Interviewer: Which surface does this binder cover?

Designer: A mostly helical face of a histidine-containing phosphotransfer (HPt) domain from Chitinophagaceae, where a hydrophobic patch is bordered by polar and acidic residues. All structures and binding effects here are computed estimates that only experiments could confirm.

Interviewer: The target is: MAGTNNYDLSLLEQLDDKSALLDVLDLFLKDTPEQVRQLALSTRAGEWESVSELAHKLKGSLSMLQAKSLVNQLASIEKTAKSAEDKTPIAGWVVEVEATFEVFRAELTKEVNMIRKEIG

The starting 63-residue minibinder is: MSEREARIRYYEDLLRRLEAEGGGDSAVKRVLEVFMRRRPDITEDTIRKLYRRMSEVVKEFSQ

Folding the sequences together gives this model.
């Protein structure tokens, strides 16, 4: 299957070590699903400081993977949770992040599995 | 403490200082910590170069 617009590994490929690349991808795949879950929980609880911190953390991780769509959505969430008087758009944006993230997660998992077979 | 462990601690401290000085994203530090544990032979110049480059990309994506 041709490339996806959900991520780009070219930045991390500059490590020039496929085993290191896998370790990094495994790190992100281990940590980010829980961070998305906590983002959604914190949004429902109205815990806006936590929402901003989680959005910021996810944004950094996903920027390393050049996942532009997710990064843009998370940037809006972070900014609004931190600065805006009206927080009401955040809930809908988090729902969109959850959906987009699941597509991204599935695609990246396939990529990791393919890379692992190549090394093997 | 082994020589390898000493090098890893040195680079972890370097990454901590770079993060504090430049305000870079903690994701860059975490990635490079993973990398240098697999490649403890990496040079300080290479770590600094990668840190700057990755931080620039993260900053551009975060705008």
């Amino acid at each position: 299957m041709a490339g996806t617009n959900n991520y780009d590994l070219s930045l991390l490929e500059q490590l020039d070590d496929k085993s290191a690349l896998l370790d990094v991808l495994d790190l992100f795949l281990k940590d980010t699903p829980e961070q998305v879950r906590q983002l959604a929980l914190s949004t429902r609880a109205g815990e806006w400081e936590s929402v901003s911190e989680l959005a910021h953390k996810l944004k950094g991780s996903l920027s390393m993977l050049q996942a532009k769509s997710l990064v843009n959505q998370l940037a809006s969430i972070e900014k609004t949770a931190k600065s805006a008087e009206d927080k009401t758009p955040i809930a809908g944006w988090v729902v969109e992040v959850e959906a987009t993230f699941e597509v991204f997660r599935a695609e990246l998992t396939k990529e990791v599995n393919m890379i692992r077979k190549e090394i093997g | 403490m082994s020589e390898r462990e000493a090098r890893i601690r040195y680079y972890e401290d370097l990454l901590r200082r770079l993060e504090a000085e430049g305000g870079g994203d903690s994701a860059v530090k975490r990635v490079l910590e993973v990398f240098m544990r697999r490649r403890p032979d990496i040079t300080e110049d290479t770590i600094r170069k990668l840190y700057r480059r990755m931080s620039e990309v993260v900053k551009e994506f975060s705008q």

How do they meet?

Designer: Binder helices 2 and 3 cover target L11, L12, L15, V24, F28 and M64, while binder arginines reach target D17, D23 and D31. Every swap is in the binder, and each trial is compared with the reference, the best design so far.

Interviewer: Trial 1 swaps R to K at position 30, R to Y at 53 and V to M at 57. R30 bonds with target D31 and S61, R53 grazes Q14, and V57 touches L11. Is tighter binding predicted?

Designer: No, much weaker. Y53 gains a hydrogen bond to target Q14 and M57 still touches L11. K30 keeps the salt bridge but loses S61, which may contribute.

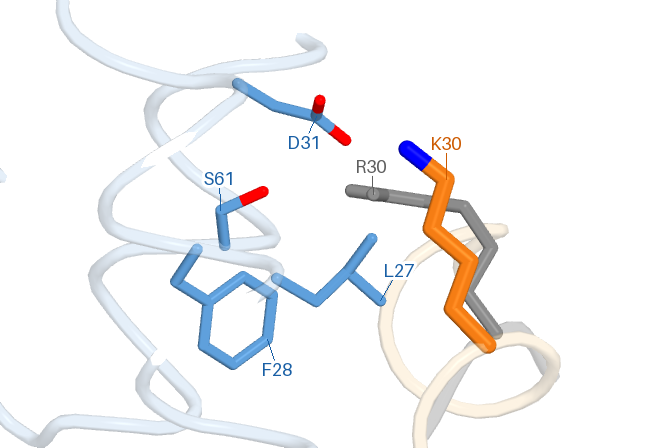
R to K at position 30 near target D31 and S61, with the old side chain gray, the new one orange and target residues blue. The close-ups each come from a single predicted structure, whose polar contacts are dashed; some don't hold up in repeat predictions, and the text doesn't count them.

Interviewer: Trial 2 swaps D to N at position 25, M to I at 54 and F to Y at 61. D25 skims target H56 and G60, M54 contacts L11, L15 and M64, and F61 covers S63, Q66, K68 and V71. What is the expected outcome?

Designer: Likely much impaired. No reliable binding arrangement emerges, so contacts cannot explain it.

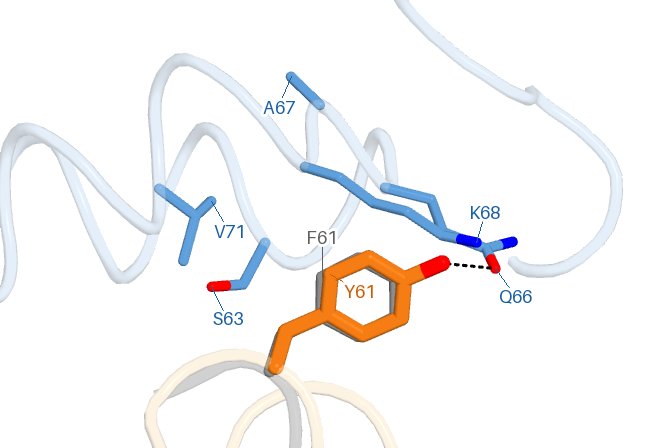
F to Y at position 61, with target S63, Q66, K68 and V71.

Interviewer: Trial 3 swaps R to H at position 38, M to L at 54 and again F to Y at 61. R38 touches target S19 and A20 and pairs with D23. True or false: predicted binding strengthens.

Designer: False; it weakens. Y61 keeps its neighbours, but H38 trades the salt bridge for a hydrogen bond and L54 loses target L15. Either loss could matter.

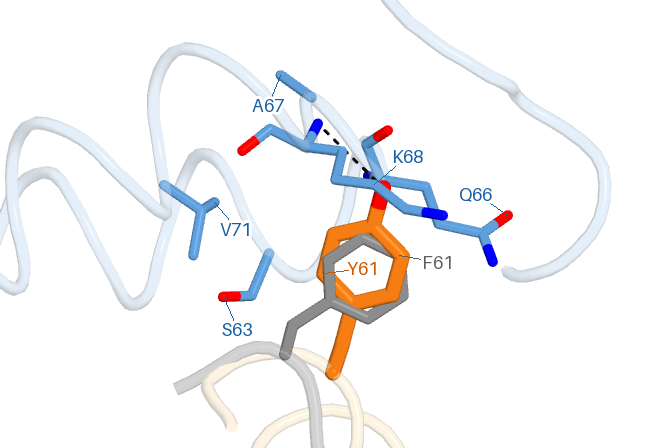
F to Y at position 61 beside target S63, K68 and V71.

Interviewer: Trial 4 swaps A to H at position 27, V to K at 34 and F to Q at 61. A27 rests on target G60, and V34 on D23 and V24. True or false: this would outperform the reference.

Designer: False, it is predicted to fall far short, with no dependable placement. Histidine may crowd the glycine, and lysine brings charge near nonpolar surface.

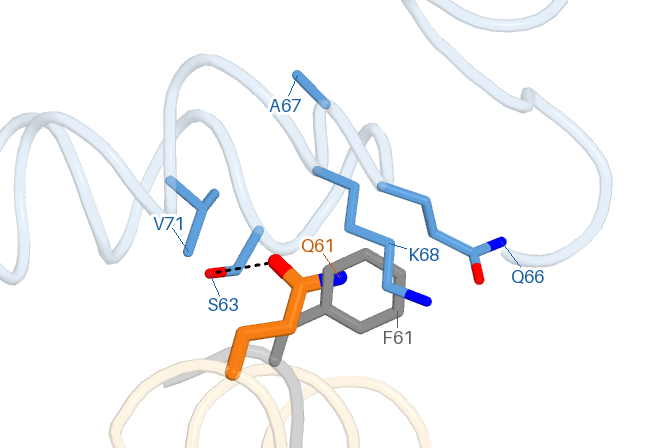
F to Q at position 61, with target S63, Q66 and K68.

Interviewer: Trial 5 swaps R to K at position 38, T to R at 46 and F to L at 61. R38 pairs with target D23, T46 has no lasting contact, and F61 lies over the S63 patch. Is modelled binding tighter?

Designer: Yes, and all three swaps enter the reference. K38 keeps the salt bridge and adds a hydrogen bond to target S19. R46 reaches the backbone of Q14 and L15, while L61 gives up V71. The added bonds plausibly help, though no swap is isolated.

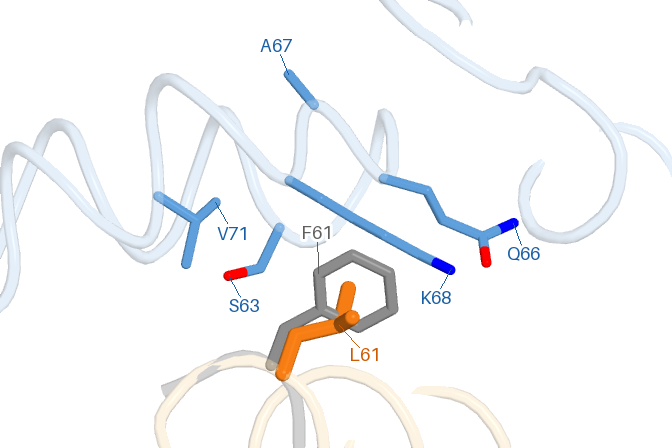
F to L at position 61, with target S63, Q66, K68 and V71.

Interviewer: Trial 6 swaps V to A at position 31, F to G at 35 and L to D at 61. V31 contacts target L12, V24, F28 and M64, F35 covers L15 and A20, and L61 touches S63, Q66 and K68. What is expected?

Designer: Likely far weaker binding, and the complex is uncertain. Stripping three hydrophobic contacts may be too much, and glycine can destabilize a helix.

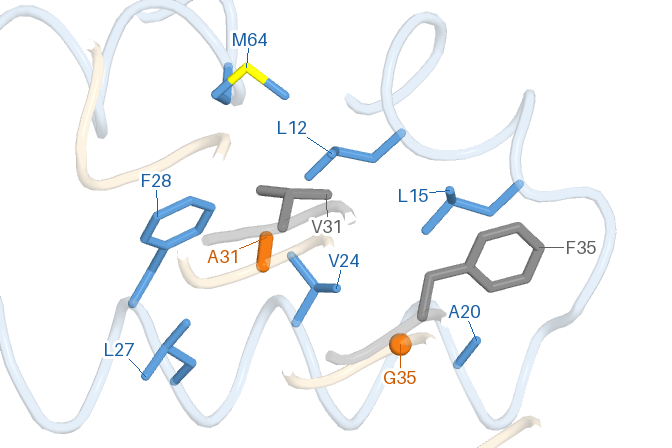
V to A at position 31 and F to G at 35, overlaid on the reference pose near target L15, V24 and F28.

Interviewer: Trial 7 swaps A to S at position 27, R to L at 46 and L to V at 50. A27 touches target G60, R46 bonds to the Q14 and L15 backbone, and L50 leans on Q14. True or false: computed binding improves.

Designer: False; it drops sharply. S27 gains a bond to the target G60 backbone, but L46 loses contact and V50 only brushes L15. Leucine cannot replace arginine's hydrogen bonds, a likely cost.

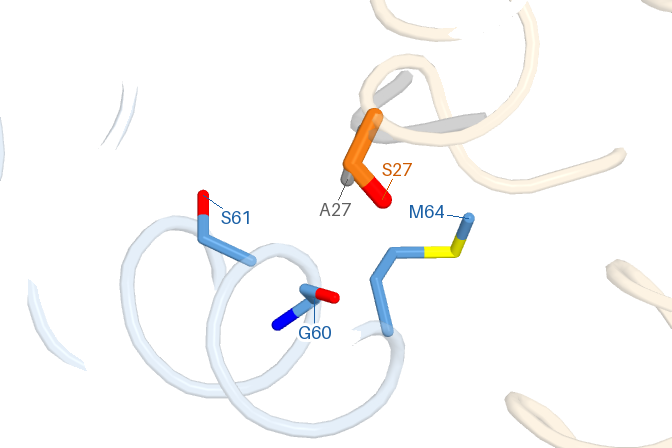
A to S at position 27, with target G60, S61 and M64.

Interviewer: Trial 8 swaps D to Q at position 25, F to S at 35 and R to K at 46. D25 skims target H56 and G60, F35 covers L15 and A20, and R46 holds the backbone. True or false: this beats the reference.

Designer: False, it is expected to underperform. Q25 has no stable partner, S35 loses target A20, and K46 exchanges the backbone bonds for a salt bridge with D16. That new charge pair apparently cannot offset the losses.

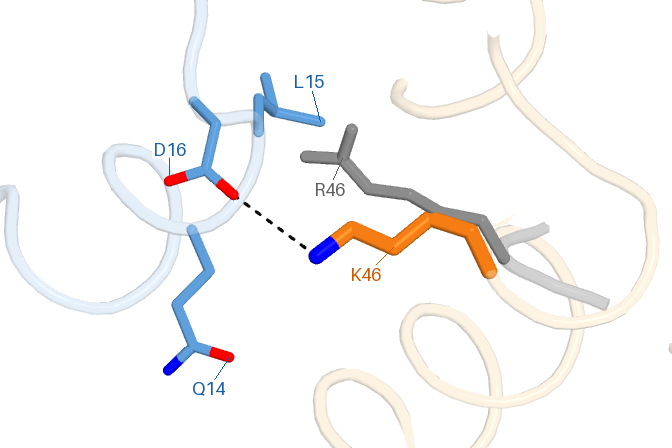
R to K at position 46, with target Q14, L15 and D16.

Interviewer: Trial 9 swaps V to A at position 34, R to L at 46 and R to Q at 53. V34 contacts target D23 and V24, R46 holds the backbone, and R53 grazes L11 and Q14. Is tighter binding predicted?

Designer: No, far weaker. A34 hardly reaches target V24, Q53 only grazes Q14, and L46 again has no partner. Lost packing and hydrogen bonds probably both count.

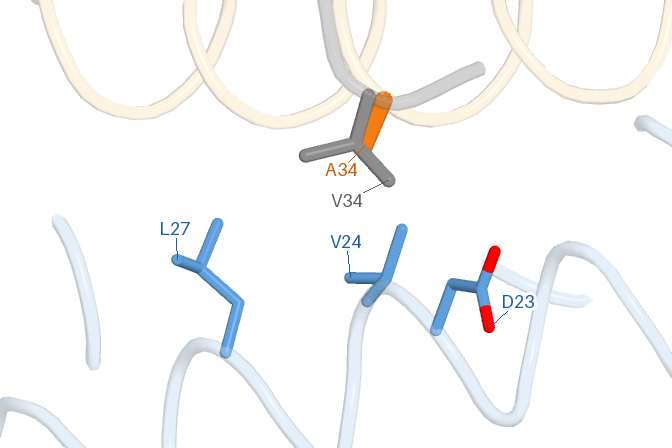
V to A at position 34, with target D23, V24 and L27.

Interviewer: Trial 10 swaps R to M at position 30, F to Y at 35 and L to N at 61. R30 bonds with target D31 and S61, F35 covers L15 and A20, and L61 touches S63, Q66 and K68. What is the expected result?

Designer: Likely impaired. M30 contacts target L27, Y35 bonds to the L15 backbone but leaves A20, and N61 touches S63 and V71. The missing D31 salt bridge is one suspect.

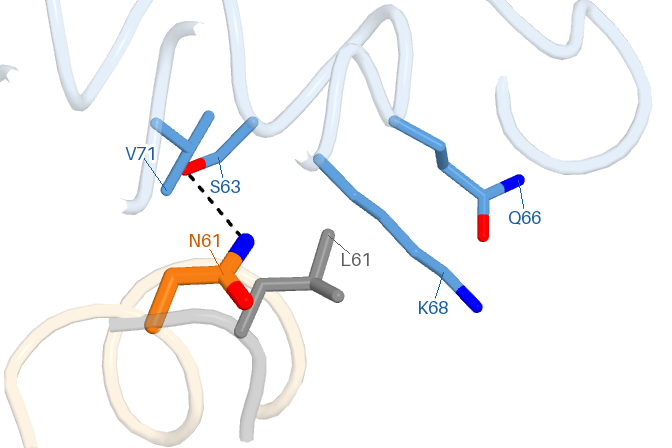
L to N at position 61, with target S63, Q66, K68 and V71.

Interviewer: Trial 11 swaps V to A at position 31, M to L at 36 and M to Y at 54. V31 contacts target L12, V24, F28 and M64, M36 has no regular partner, and M54 contacts L11, L15 and M64. True or false: predicted binding strengthens.

Designer: True, and this becomes the reference. Y54 keeps methionine's contacts, adds target L12 and hydrogen-bonds to the L11 backbone. A31 only skims the patch, and L36 stays off the target. The larger ring may fill space that alanine frees, though the swaps are not separated.

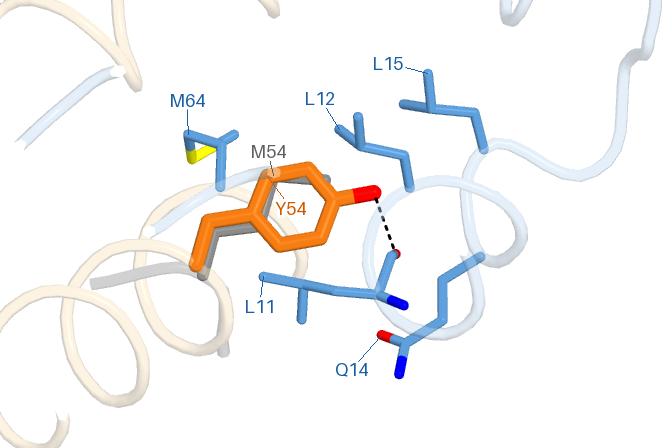
M to Y at position 54, with target L11, L12, L15 and M64.

Interviewer: Trial 12 swaps R to H at positions 30 and 39, and S to A at 62. The arginines pair with target D31 and D17 respectively, and S62 touches K59. True or false: this would outperform the reference.

Designer: False, it is modelled as far worse. A62 keeps its contact and H39 hydrogen-bonds to target D17, but both salt bridges vanish. Histidine, shorter and mostly neutral, seems a poor substitute.

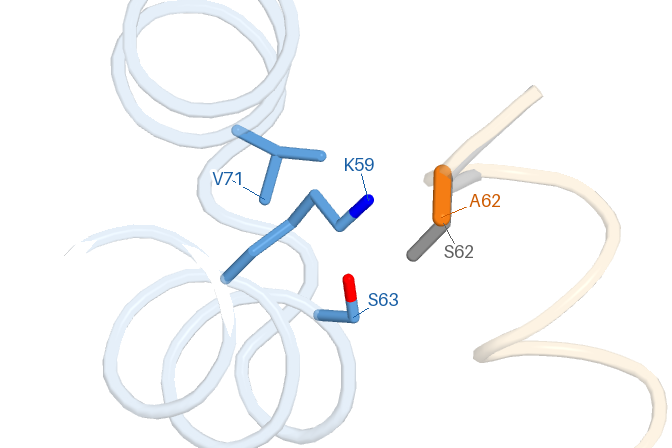
S to A at position 62, with target K59, S63 and V71.

Interviewer: Trial 13 swaps R to M at position 30, F to E at 35 and L to V at 61. R30 pairs with target D31, F35 covers L15 and A20, and L61 touches S63, Q66 and K68. Is computed binding tighter?

Designer: No, much weaker. M30 loses the salt bridge, and V61 touches target S63 and V71. E35 gains backbone bonds but puts negative charge beside target D16, probably causing repulsion.

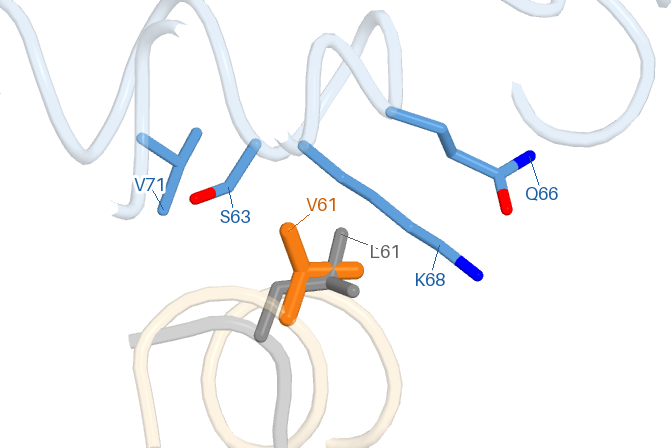
L to V at position 61, with target S63, Q66, K68 and V71.

Interviewer: Trial 14 swaps K to F at position 38, R to E at 39 and R to E at 46. These residues bond with target S19 and D23, with D17, and with the Q14 backbone, respectively. What is expected?

Designer: Likely a large loss, with no trustworthy pose. Removing three positive charges and adding two negative ones presumably suits this acidic edge badly.

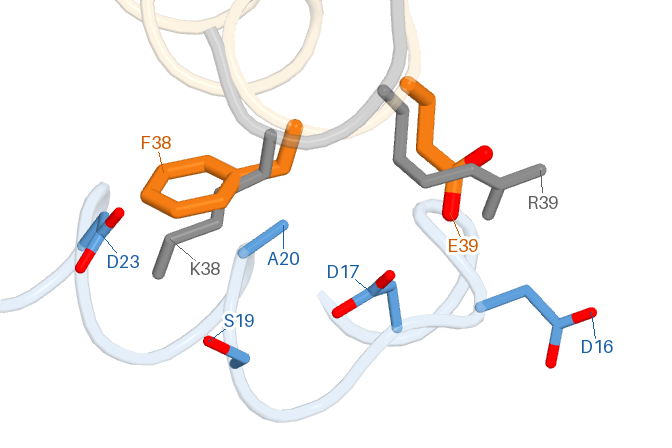
K to F at position 38 and R to E at 39, overlaid on the reference pose near target D16, D17 and D23.

Interviewer: Trial 15 swaps R to K at position 30, V to L at 34 and F to Y at 35. R30 pairs with target D31, V34 contacts D23, V24 and L27, and F35 covers L15 and A20. True or false: modelled binding improves.

Designer: False; it weakens. Y35 adds a bond to the target L15 backbone, but K30 misses D31 and L34 leaves D23. Even conservative swaps may disturb the fit.

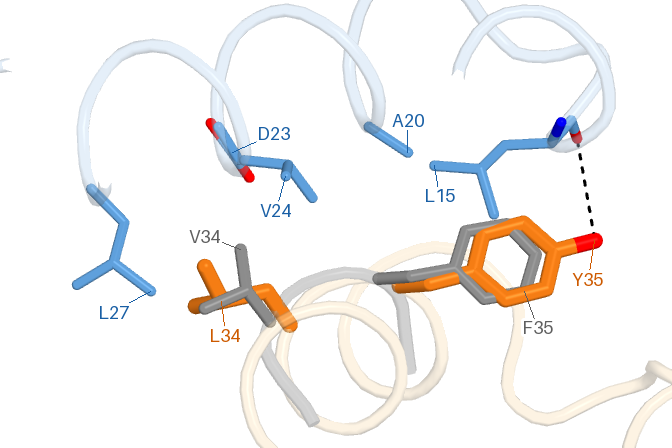
V to L at position 34 and F to Y at 35, with target L15, A20, V24 and L27.

Interviewer: Trial 16 swaps R to G at position 30, R to Q at 46 and Y to R at 54. R30 pairs with target D31, R46 bonds to Q14, and Y54 covers L11, L12, L15 and M64. True or false: this beats the reference.

Designer: False, it is predicted to trail badly and has no convincing placement. Arginine at 54 would push charge into the hydrophobic patch, perhaps compounding the lost salt bridge.

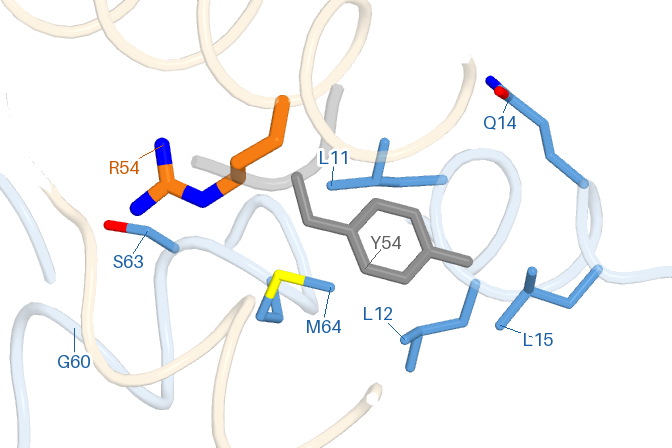
Y to R at position 54, with target L11, L12, L15 and M64.

Interviewer: Trial 17 swaps R to Q at position 30, A to V at 31 and F to L at 35. R30 pairs with target D31, A31 skims the hydrophobic patch, and F35 covers L15 and A20. Is tighter binding expected?

Designer: No, weaker. Q30 loses the salt bridge and L35 loses target A20. V31 packs broadly, but binder Y54 loses target L12, so those two side chains may compete for room.

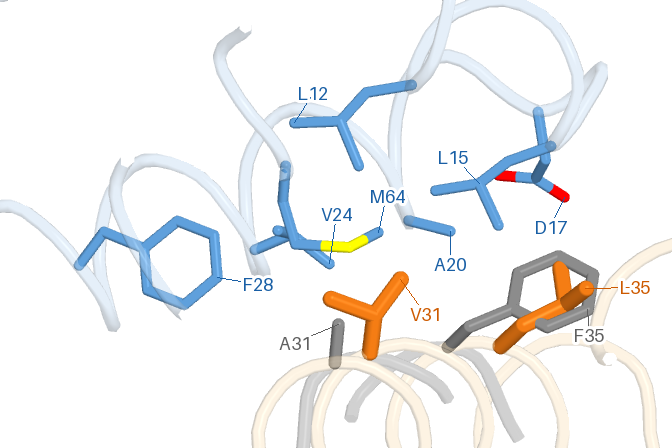
A to V at position 31 and F to L at 35, with target L12, L15, A20 and V24.

Interviewer: Trial 18 swaps L to F at position 32, F to L at 35 and Y to V at 54. L32 grazes target L15, F35 covers L15 and A20, and Y54 spans L11, L12, L15 and M64. What is the prediction?

Designer: Likely much impaired. F32 makes no lasting contact, L35 loses target A20, and V54 loses L12, L15 and the backbone bond. The centre is probably underfilled.

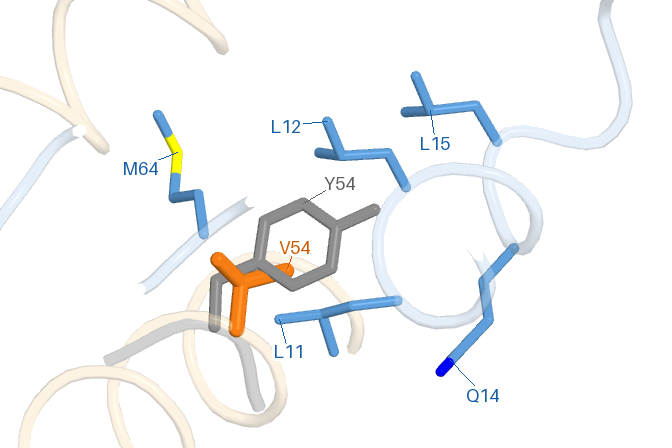
Y to V at position 54, with target L11, L12, L15 and M64.

Interviewer: Trial 19 swaps K to M at position 38, V to Q at 58 and L to I at 61. K38 bonds with target S19 and D23, V58 contacts S63 and M64, and L61 touches S63, Q66 and K68. True or false: predicted binding strengthens.

Designer: False; it falls steeply, and the pose is unreliable. Methionine cannot form the salt bridge, and glutamine may be too polar beside target M64.

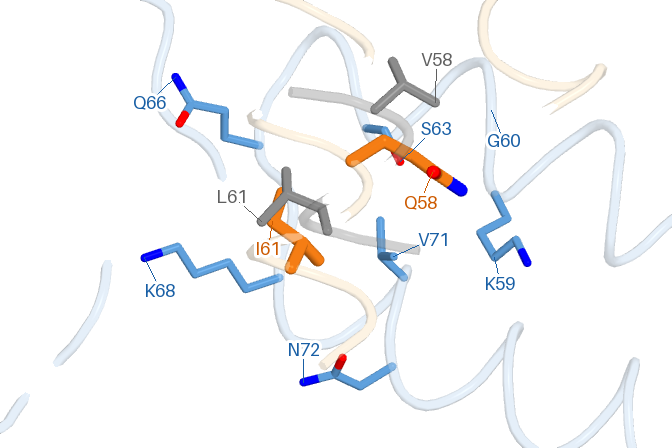
L to I at position 61 and V to Q at 58, with target S63, Q66 and K68.

Interviewer: Which design comes out best?

Designer: The one from trial 11, which also carries the trial 5 swaps. It has a confidently modelled interface and is predicted to bind better than the start: MSEREARIRYYEDLLRRLEAEGGGDSAVKRALEVFLRKRPDITEDRIRKLYRRYSEVVKELSQ

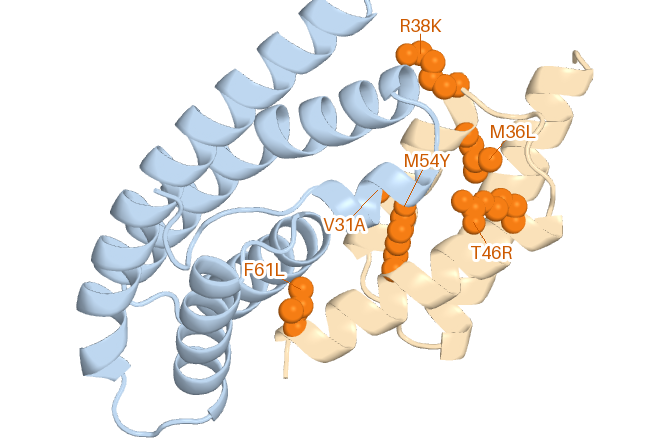
The final complex, with the target pale blue, the binder pale orange and side chains that differ from the start as orange spheres.

Interviewer: What does this target want from a binder?

Designer: The predictions favor a filled hydrophobic centre: binder Y54 over target L11, L12, L15 and M64, paired with a small A31 and flanked by F35, V34 and V58. Binder A27 suits the close approach to target G60, and L61 fits beside S63, Q66 and K68.

Around that centre, they favor long, positive side chains: binder R30 for target D31, K38 for D23 and S19, R39 for D17, and R46 for the Q14 backbone. They disfavor removing those charges, placing acids near target D16 and D17, burying charge in the patch, and shrinking binder positions 34, 35 or 54. Because the swaps always come in groups, each single-position preference remains an inference.